The binding site on this DUF1636 domain-containing protein from Alphaproteobacteria poses a mixed chemical problem. Oily side chains lie among polar and charged ones, across strands and loops, so a binder must cover nonpolar surface while leaving nearby polar groups with partners or water.

The target sequence is: MTTQLTICLTCQKNTGTELYNIMTELGTPDGVKIEGFDCLWSCSSACSVQIKSPGKCGYHLGGFTATEDHAAALIDFAGEYHLSATGEVSFDLWPEAIKGHFMARIPPLK

The starting design, a 65-residue minibinder, is: SEAEKREYAIIMARNMVRTMAGGEVISATVIEKLSEDEYVVEVIGSEDTYPIEVRYDPNAKPKPN

Co-folded model of the target and the binder:
Amino acid sequence: MTTQLTICLTCQKNTGTELYNIMTELGTPDGVKIEGFDCLWSCSSACSVQIKSPGKCGYHLGGFTATEDHAAALIDFAGEYHLSATGEVSFDLWPEAIKGHFMARIPPLK
Amino acid sequence: SEAEKREYAIIMARNMVRTMAGGEVISATVIEKLSEDEYVVEVIGSEDTYPIEVRYDPNAKPKPN
């Protein structure tokens, strides 16, 4: 089962592309795949990110900048998401830099 | 305003279903207010019904997808 971490590449000019590059340089856990996408329909909220996997809940997060702090936190969150059977990440496990960036959650598909 | 927050929540929930679940969105209705800025939107799609949790962000301006 692969966890997809999708970054909006066109948010705030080049912010999403820069964030994507930082995350690629840092590397992701096995089973977590970083993808770029041209528009996640909420580009005005700085860089937004979606996290999903078949059969799990999905997250839409936003307000990220192209910093190592945000990149590392997103990778950590995606790792916890990957290990979660339902995709739900207990708030106690949220990296500090992810707190306050929640925008939407969909329950498990199927 | 409260009306603006509810409209935001509906747009966000519709887009979330389209990008995450696929299929057609038939309707979207705010069914619950969880806090000052958090809502549950019931999205009725062609395949299923989804309760979407949405947090209002005054800096975001979502577009219909």

This design meets the target with its first helix, its third strand and its C-terminal tail. All structures and outcomes here are computed, and none has been confirmed by experiment. Each trial changes binder residues in the baseline, the best design up to that point.

## Trial 1: Two helix leucines

What happens when Asn15→Leu and Met20→Leu are made together in the helix?

Prediction: A large predicted loss. Leu15 still meets target Trp41, and Leu20 keeps methionine's target partners, Gln50, Lys52, Gly58 and Ile106. However, binder Met12 and Thr19 lose their hold on Trp41, and binder Met16 leaves target Tyr59. The branched leucines may seat the helix less well, though neither can be singled out.

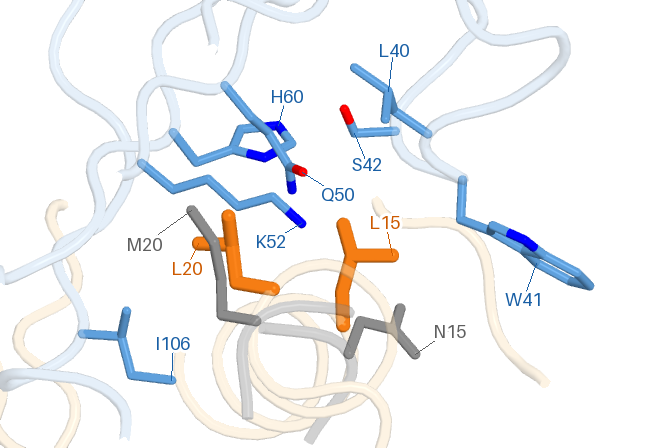
Asn15→Leu and Met20→Leu near target Trp41, Gln50, Lys52 and Ile106, with old side chains gray, new ones orange and target residues blue. These views use one predicted model apiece and draw its polar contacts as dashes; the discussion ignores those that don't recur across predictions.

## Trial 2: The C-terminus

How does Asn65→Tyr, at the tip of the tail, affect the design?

Prediction: Predicted binding is improved, and Tyr65 joins the baseline. Asparagine has no steady partner, whereas tyrosine rests against target Trp41. Pairing the aromatic rings plausibly buries more nonpolar surface, outweighing a lost contact between binder Met16 and target Tyr59.

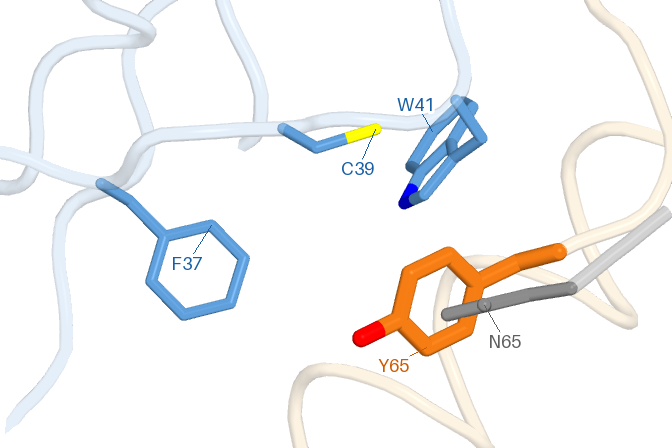
Asn65→Tyr with target Phe37, Cys39 and Trp41.

## Trial 3: An amide in the helix

What follows from Met12→Gln, which puts a polar group on a side chain of similar length?

Prediction: The variant is a poorer predicted binder. Methionine touches target Trp41 and Met103, while glutamine keeps only Trp41. Although binder Met16 regains target Tyr59, an amide seems less suited to this nonpolar patch than methionine's thioether.

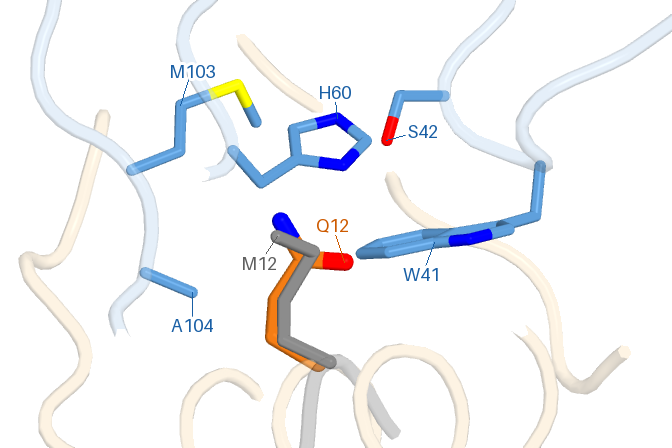
Met12→Gln with target Trp41, His60 and Met103.

## Trial 4: Larger helix residues

How does the helix respond to Thr19→Tyr together with Ala21→Met?

Prediction: The pair is strongly disfavored by the calculation. Tyr19 spreads over target Phe37, Leu40, Trp41 and Gln50, but threonine's hydrogen bond to Gln50 disappears. Met21 lies against target Ile106 and Leu109, which alanine only grazes, and binder Met20 also reaches Leu109. The missing bond or crowding could cancel the value of this wider coverage.

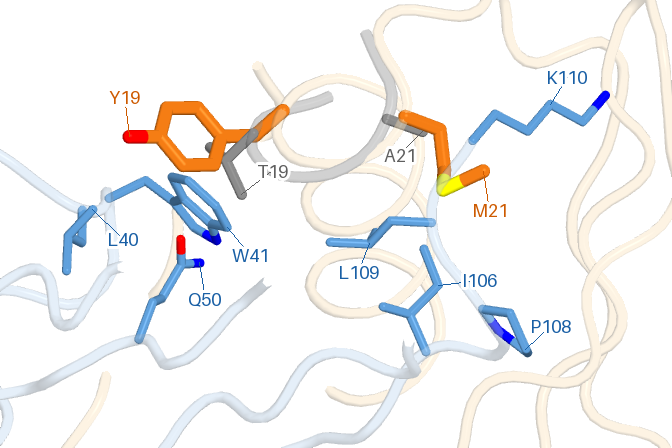
Thr19→Tyr and Ala21→Met with target Leu40, Trp41, Gln50, Ile106 and Leu109.

## Trial 5: Two tryptophans

What comes of Met12→Trp in the helix and Ile52→Trp in the third strand?

Prediction: The design is predicted to bind far worse. In the baseline, Met12 touches target Trp41 and Met103, and Ile52 touches target Ile106. With both tryptophans the binder cannot be placed reliably, so their contacts are unknown. One or both rings may be too bulky.

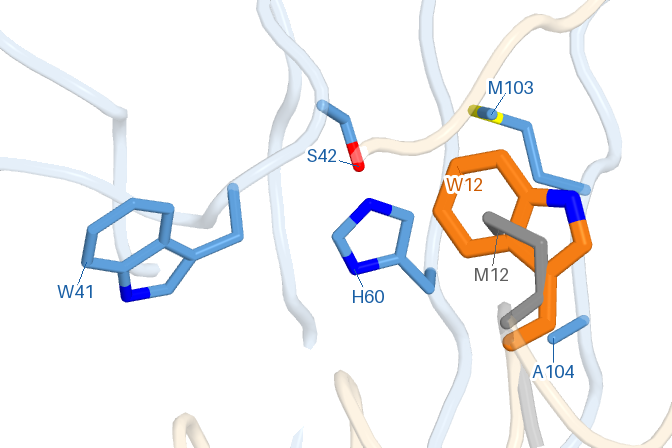
Met12→Trp with target Trp41, His60 and Met103.

## Trial 6: Related side chains

What is the effect of Asn15→Gln in the helix with Tyr50→Phe in the third strand?

Prediction: Predicted binding is reduced. Gln15 stays against target Trp41, and Phe50 keeps target Ile106 while adding Leu109. Binder Asn59 and Lys61 also make new contacts with target Ser44. Nothing here accounts for the loss, and the two changes cannot be separated.

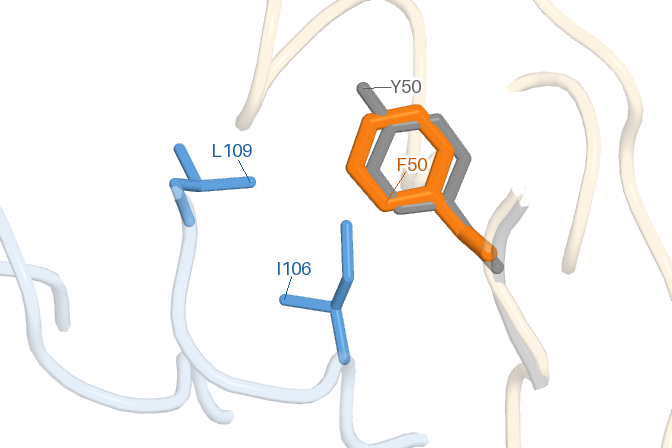
Tyr50→Phe with target Ile106 and Leu109.

## Trial 7: A loop and a strand

How do Gly23→Glu, in the loop after the helix, and Val40→Ile, in the second strand, fare together?

Prediction: The pair is favored by the calculation, and both changes are carried forward. Neither position holds a steady target contact before or after, but binder Tyr50 now reaches target Pro107. The benefit may come indirectly through the binder's own fold, and either change could supply it.

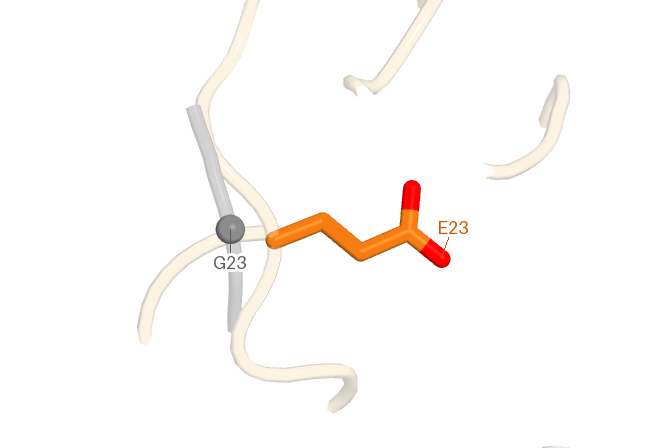
Gly23→Glu, with no target residue close enough to be drawn.

## Trial 8: Basic to aromatic

What happens with Arg55→Trp in the third strand and Lys61→Tyr in the tail?

Prediction: The predicted loss is large. Arg55 lies against target Phe102 and hydrogen bonds to the backbone of target Gly100 and Phe102. Tryptophan gives these up for target Ala104 and Arg105, keeping the backbone bond to Met103. Tyr61 loses lysine's contact with target Ser44.

The whole binder shifts: its Met12 gains target His60 and Ala104, but its Glu53 leaves Phe102, and its Lys63 and Tyr65 release target Trp41. One or both original residues probably help set the binder's position.

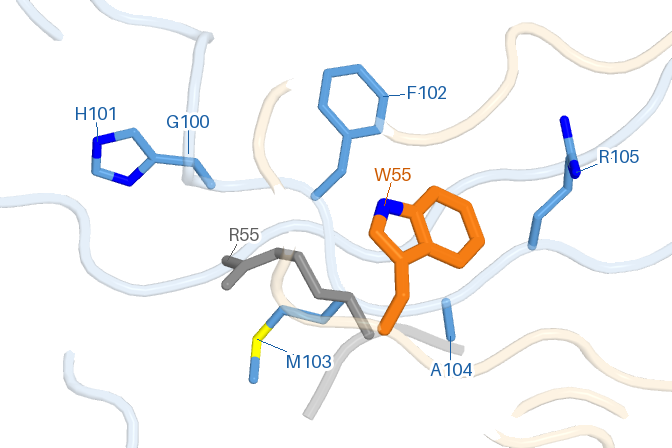
Arg55→Trp with target Gly100, Phe102, Met103, Ala104 and Arg105.

## Trial 9: The start of the tail

What does Ala60→Met do in the loop following the third strand?

Prediction: The design is predicted to bind worse. Alanine only brushes target Ser44 and Met103, while methionine makes fuller contact with target Gly62 and Met103. That does not explain the decline, though a long side chain may be awkward to accommodate here.

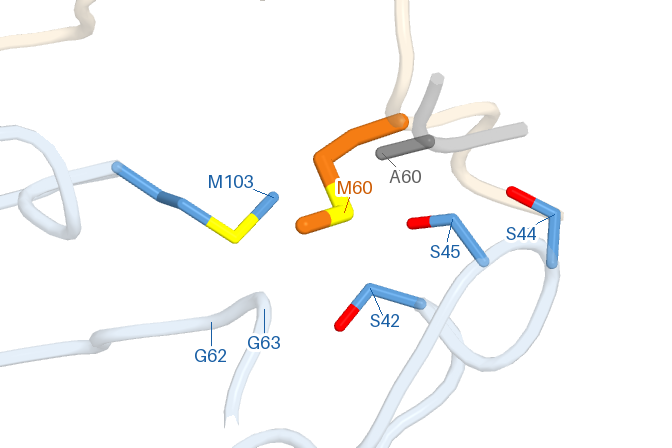
Ala60→Met with target Ser44, Gly62 and Met103.

## Trial 10: An imidazole in the helix

How does Met12→His compare with the baseline?

Prediction: This is a predicted loss. Histidine retains target Trp41 and Met103 and adds Ala104, so missing contacts are not the cause. Taken with the glutamine result, this suggests that the position prefers a side chain that is both flexible and nonpolar.

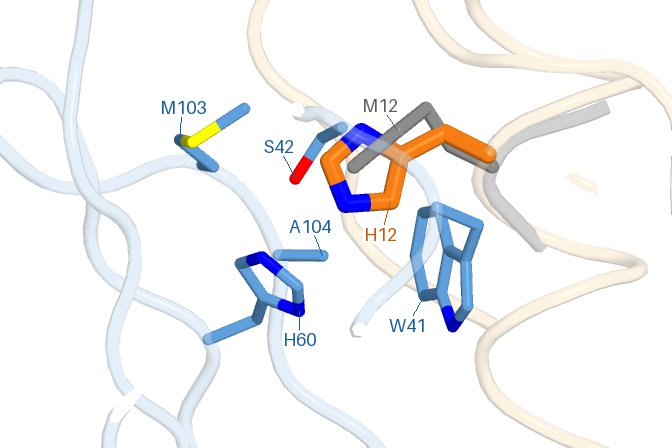
Met12→His with target Trp41, Met103 and Ala104.

## Trial 11: The N-terminus and the helix

What results from Ser1→Gly at the N-terminus with Arg14→Lys in the helix?

Prediction: The variant is a better predicted binder and becomes the baseline. Neither the old nor the new residues touch the target steadily, and position 14 stays positively charged. The contacts offer no explanation, and the credit cannot be divided.

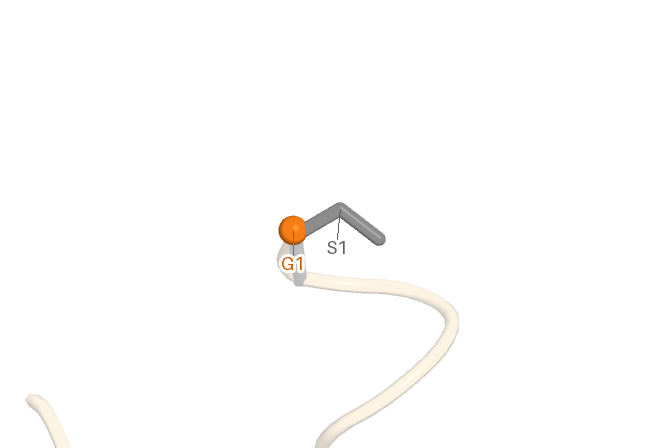
Ser1→Gly, with no target residue near enough to be drawn.

## Trial 12: The tail's proline

What is the outcome of Pro62→Trp in the tail?

Prediction: The change is disfavored by the calculation. Tryptophan presses against target Trp41 and Ser42, which proline merely skims, but the backbone hydrogen bond between binder Lys63 and Trp41 is lost. Proline restricts its own backbone and may hold the tail in shape for that bond.

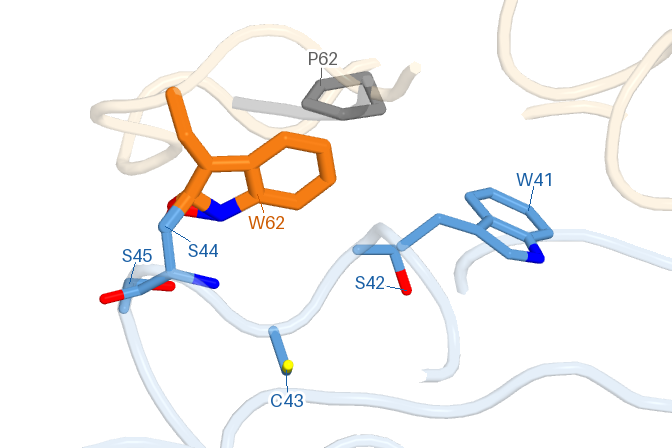
Pro62→Trp with target Trp41 and Ser42, the old binder laid onto the new pose.

## Trial 13: One carbon fewer

What does Ile52→Val do in the third strand?

Prediction: Predicted binding is essentially unchanged, and the baseline keeps isoleucine. Both residues contact target Ile106. Each is nonpolar and branched at the beta carbon, a shape that suits strands, so the extra carbon appears dispensable.

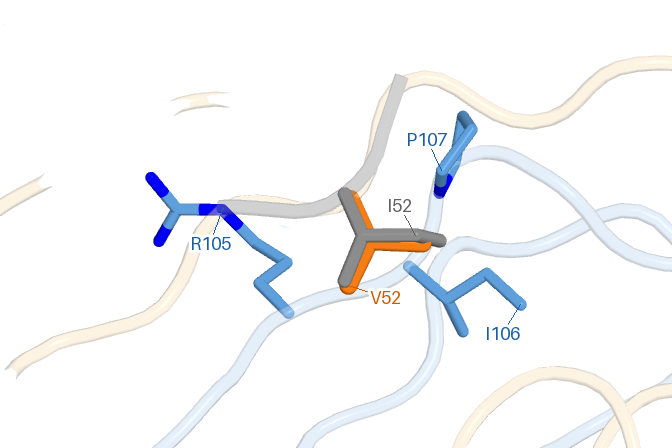
Ile52→Val with target Arg105, Ile106 and Pro107.

## Trial 14: Charged side chains

How does the design fare with Met20→Lys in the helix and Glu53→Asp in the third strand?

Prediction: It is a much poorer predicted binder. Lys20 keeps target Gln50 and Ile106 but loses target Lys52 and Gly58. It hydrogen bonds to Gln50, while binder Thr19 stops doing so. Asp53 preserves glutamate's contacts with target Phe102 and Arg105, including the salt bridge. Suspicion therefore falls on placing a positive charge near target Lys52, although this trial does not isolate it.

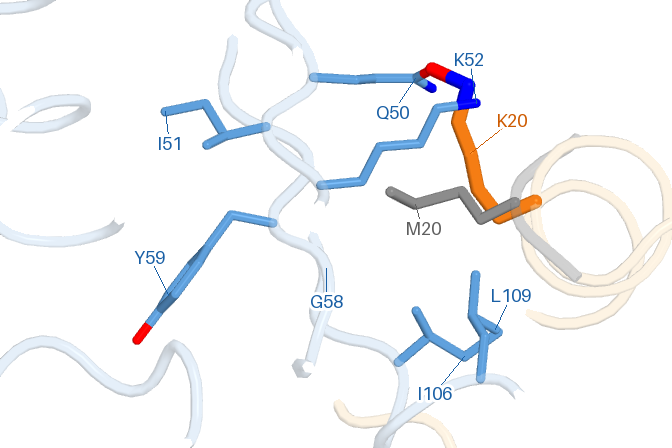
Met20→Lys with target Gln50, Lys52, Gly58 and Ile106.

## Trial 15: Helix and tail together

What follows when Met16→Leu in the helix accompanies Pro62→His in the tail?

Prediction: Predicted binding is sharply reduced. Leu16 keeps target His60, Ala104, Arg105 and Ile106 but misses Trp41, which methionine reaches. His62 moves from proline's light touch on target Trp41 and Ser42 to Cys43 and Ser44, with a backbone hydrogen bond to Ser44. Binder Lys63 and Tyr65 both let go of Trp41. Uncovering that ring is a plausible cause, to which either change may contribute.

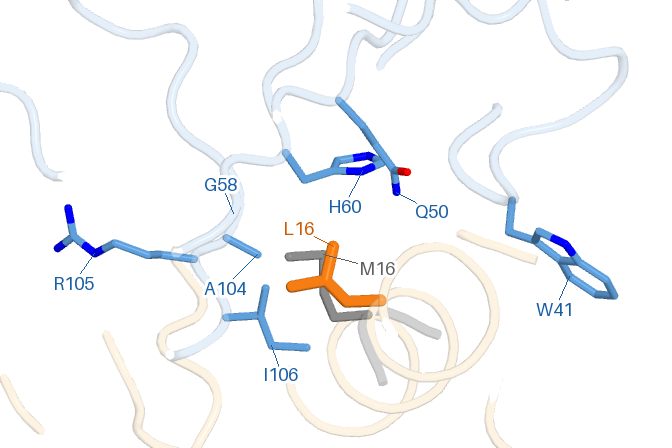
Met16→Leu with target Trp41, His60, Ala104, Arg105 and Ile106.

## Trial 16: A lysine in the tail

What happens when Lys63→Met removes a charge from the tail?

Prediction: The calculation finds no real difference, so lysine stays. Both residues form the same backbone hydrogen bond with target Trp41. That bond uses no side-chain atoms, which probably explains the tolerance.

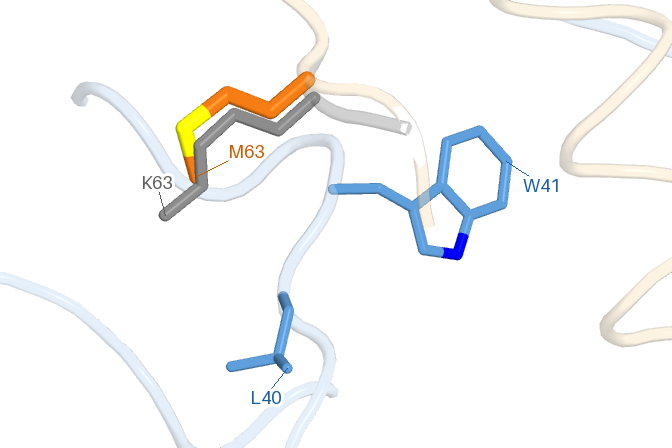
Lys63→Met with target Leu40 and Trp41.

## Trial 17: A hydroxyl in the helix

How does Ala21→Thr affect the end of the helix?

Prediction: The variant is predicted to bind about as well as the baseline and is not adopted. Like alanine, threonine only grazes target Ile106 and Leu109, apparently too lightly for its hydroxyl to matter.

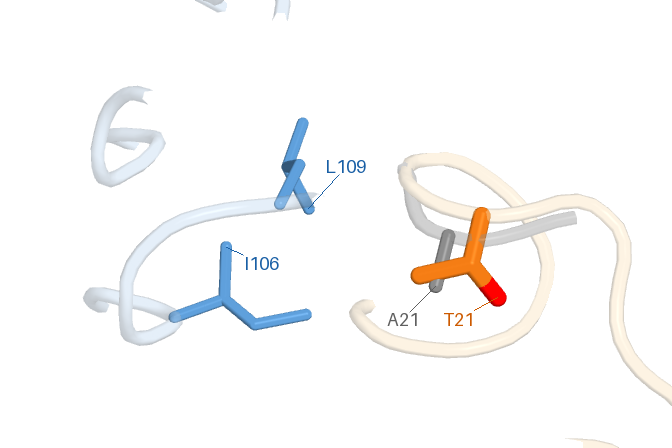
Ala21→Thr with target Ile106 and Leu109.

## Trial 18: A valine in the helix

What about Ala21→Val, similar in shape to threonine but nonpolar?

Prediction: There is no clear predicted gain or loss, and alanine remains. Valine likewise just brushes target Ile106 and Leu109, while binder Met20 picks up target Tyr59 without evident benefit. Small side chains seem interchangeable here.

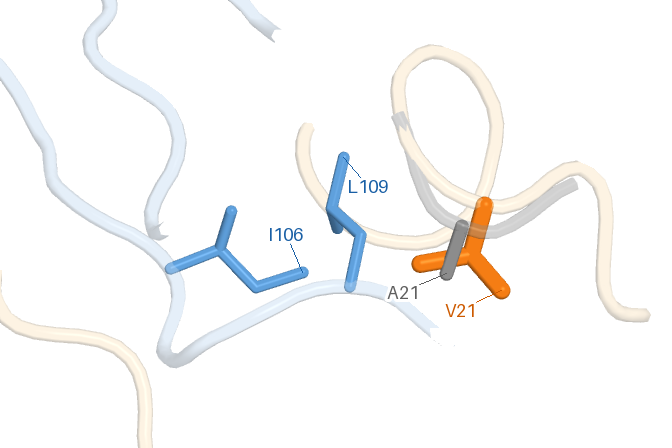
Ala21→Val with target Ile106 and Leu109.

## Trial 19: Two branched residues

What comes of Glu53→Ile in the third strand with Ala60→Val in the tail?

Prediction: Predicted binding stays about level, and neither change is kept. Ile53 loses the salt bridge to target Arg105 but retains the backbone bond to it and the contact with target Phe102. Val60 settles against target Ser42 and Met103, whereas alanine lightly touches Ser45 and Met103. Either the salt bridge contributes little or the new packing offsets its loss.

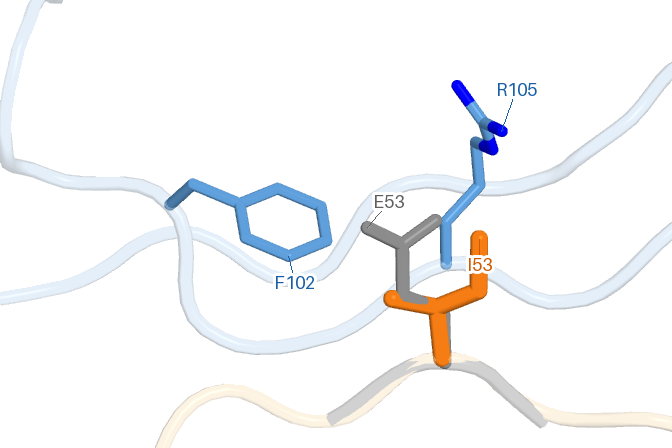
Glu53→Ile with target Phe102 and Arg105.

## The resulting design

The best design overall is the one from trial 11, carrying Ser1→Gly, Arg14→Lys, Gly23→Glu, Val40→Ile and Asn65→Tyr. It is predicted to bind far better than the starting design, with a confidently modelled interface that includes a salt bridge from binder Asp48 to target Lys110.

Its sequence is: GEAEKREYAIIMAKNMVRTMAGEEVISATVIEKLSEDEYIVEVIGSEDTYPIEVRYDPNAKPKPY

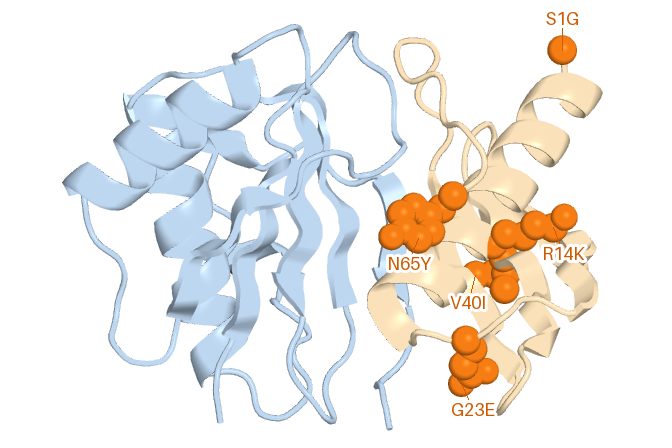
The whole final complex, with the target pale blue, the binder pale orange and side chains that differ from the start as orange spheres.

## What this target wants

The predictions favor surrounding target Trp41 with both helix and tail. Binder Met12, Asn15, Met16 and Thr19 meet it from the helix, while the tail supplies a backbone bond at position 63 and an aromatic ring at 65. Proline at 62 appears to support that arrangement.

Along the helix, they favor flexible, nonpolar methionine at 12, where glutamine and histidine each fall short. Methionines at 16 and 20, which cover target Ile106, and Thr19, which hydrogen bonds to target Gln50, also look worth keeping, although the evidence comes from paired changes.

The binder's third strand pairs with the target backbone through positions 53 and 55. Here the predictions support Arg55 beside target Phe102, isoleucine or valine at 52, and Tyr50 against target Ile106 and Pro107. There is some freedom at 53, at 63 and among small residues at 21.

They disfavor extra bulk at 60 and 62 in the form of methionine and tryptophan, respectively, and paired changes raise similar doubts about large rings at 12, 19, 52, 55 and 61. Above all, they disfavor gaining contacts at the expense of existing hydrogen bonds or the hold on target Trp41.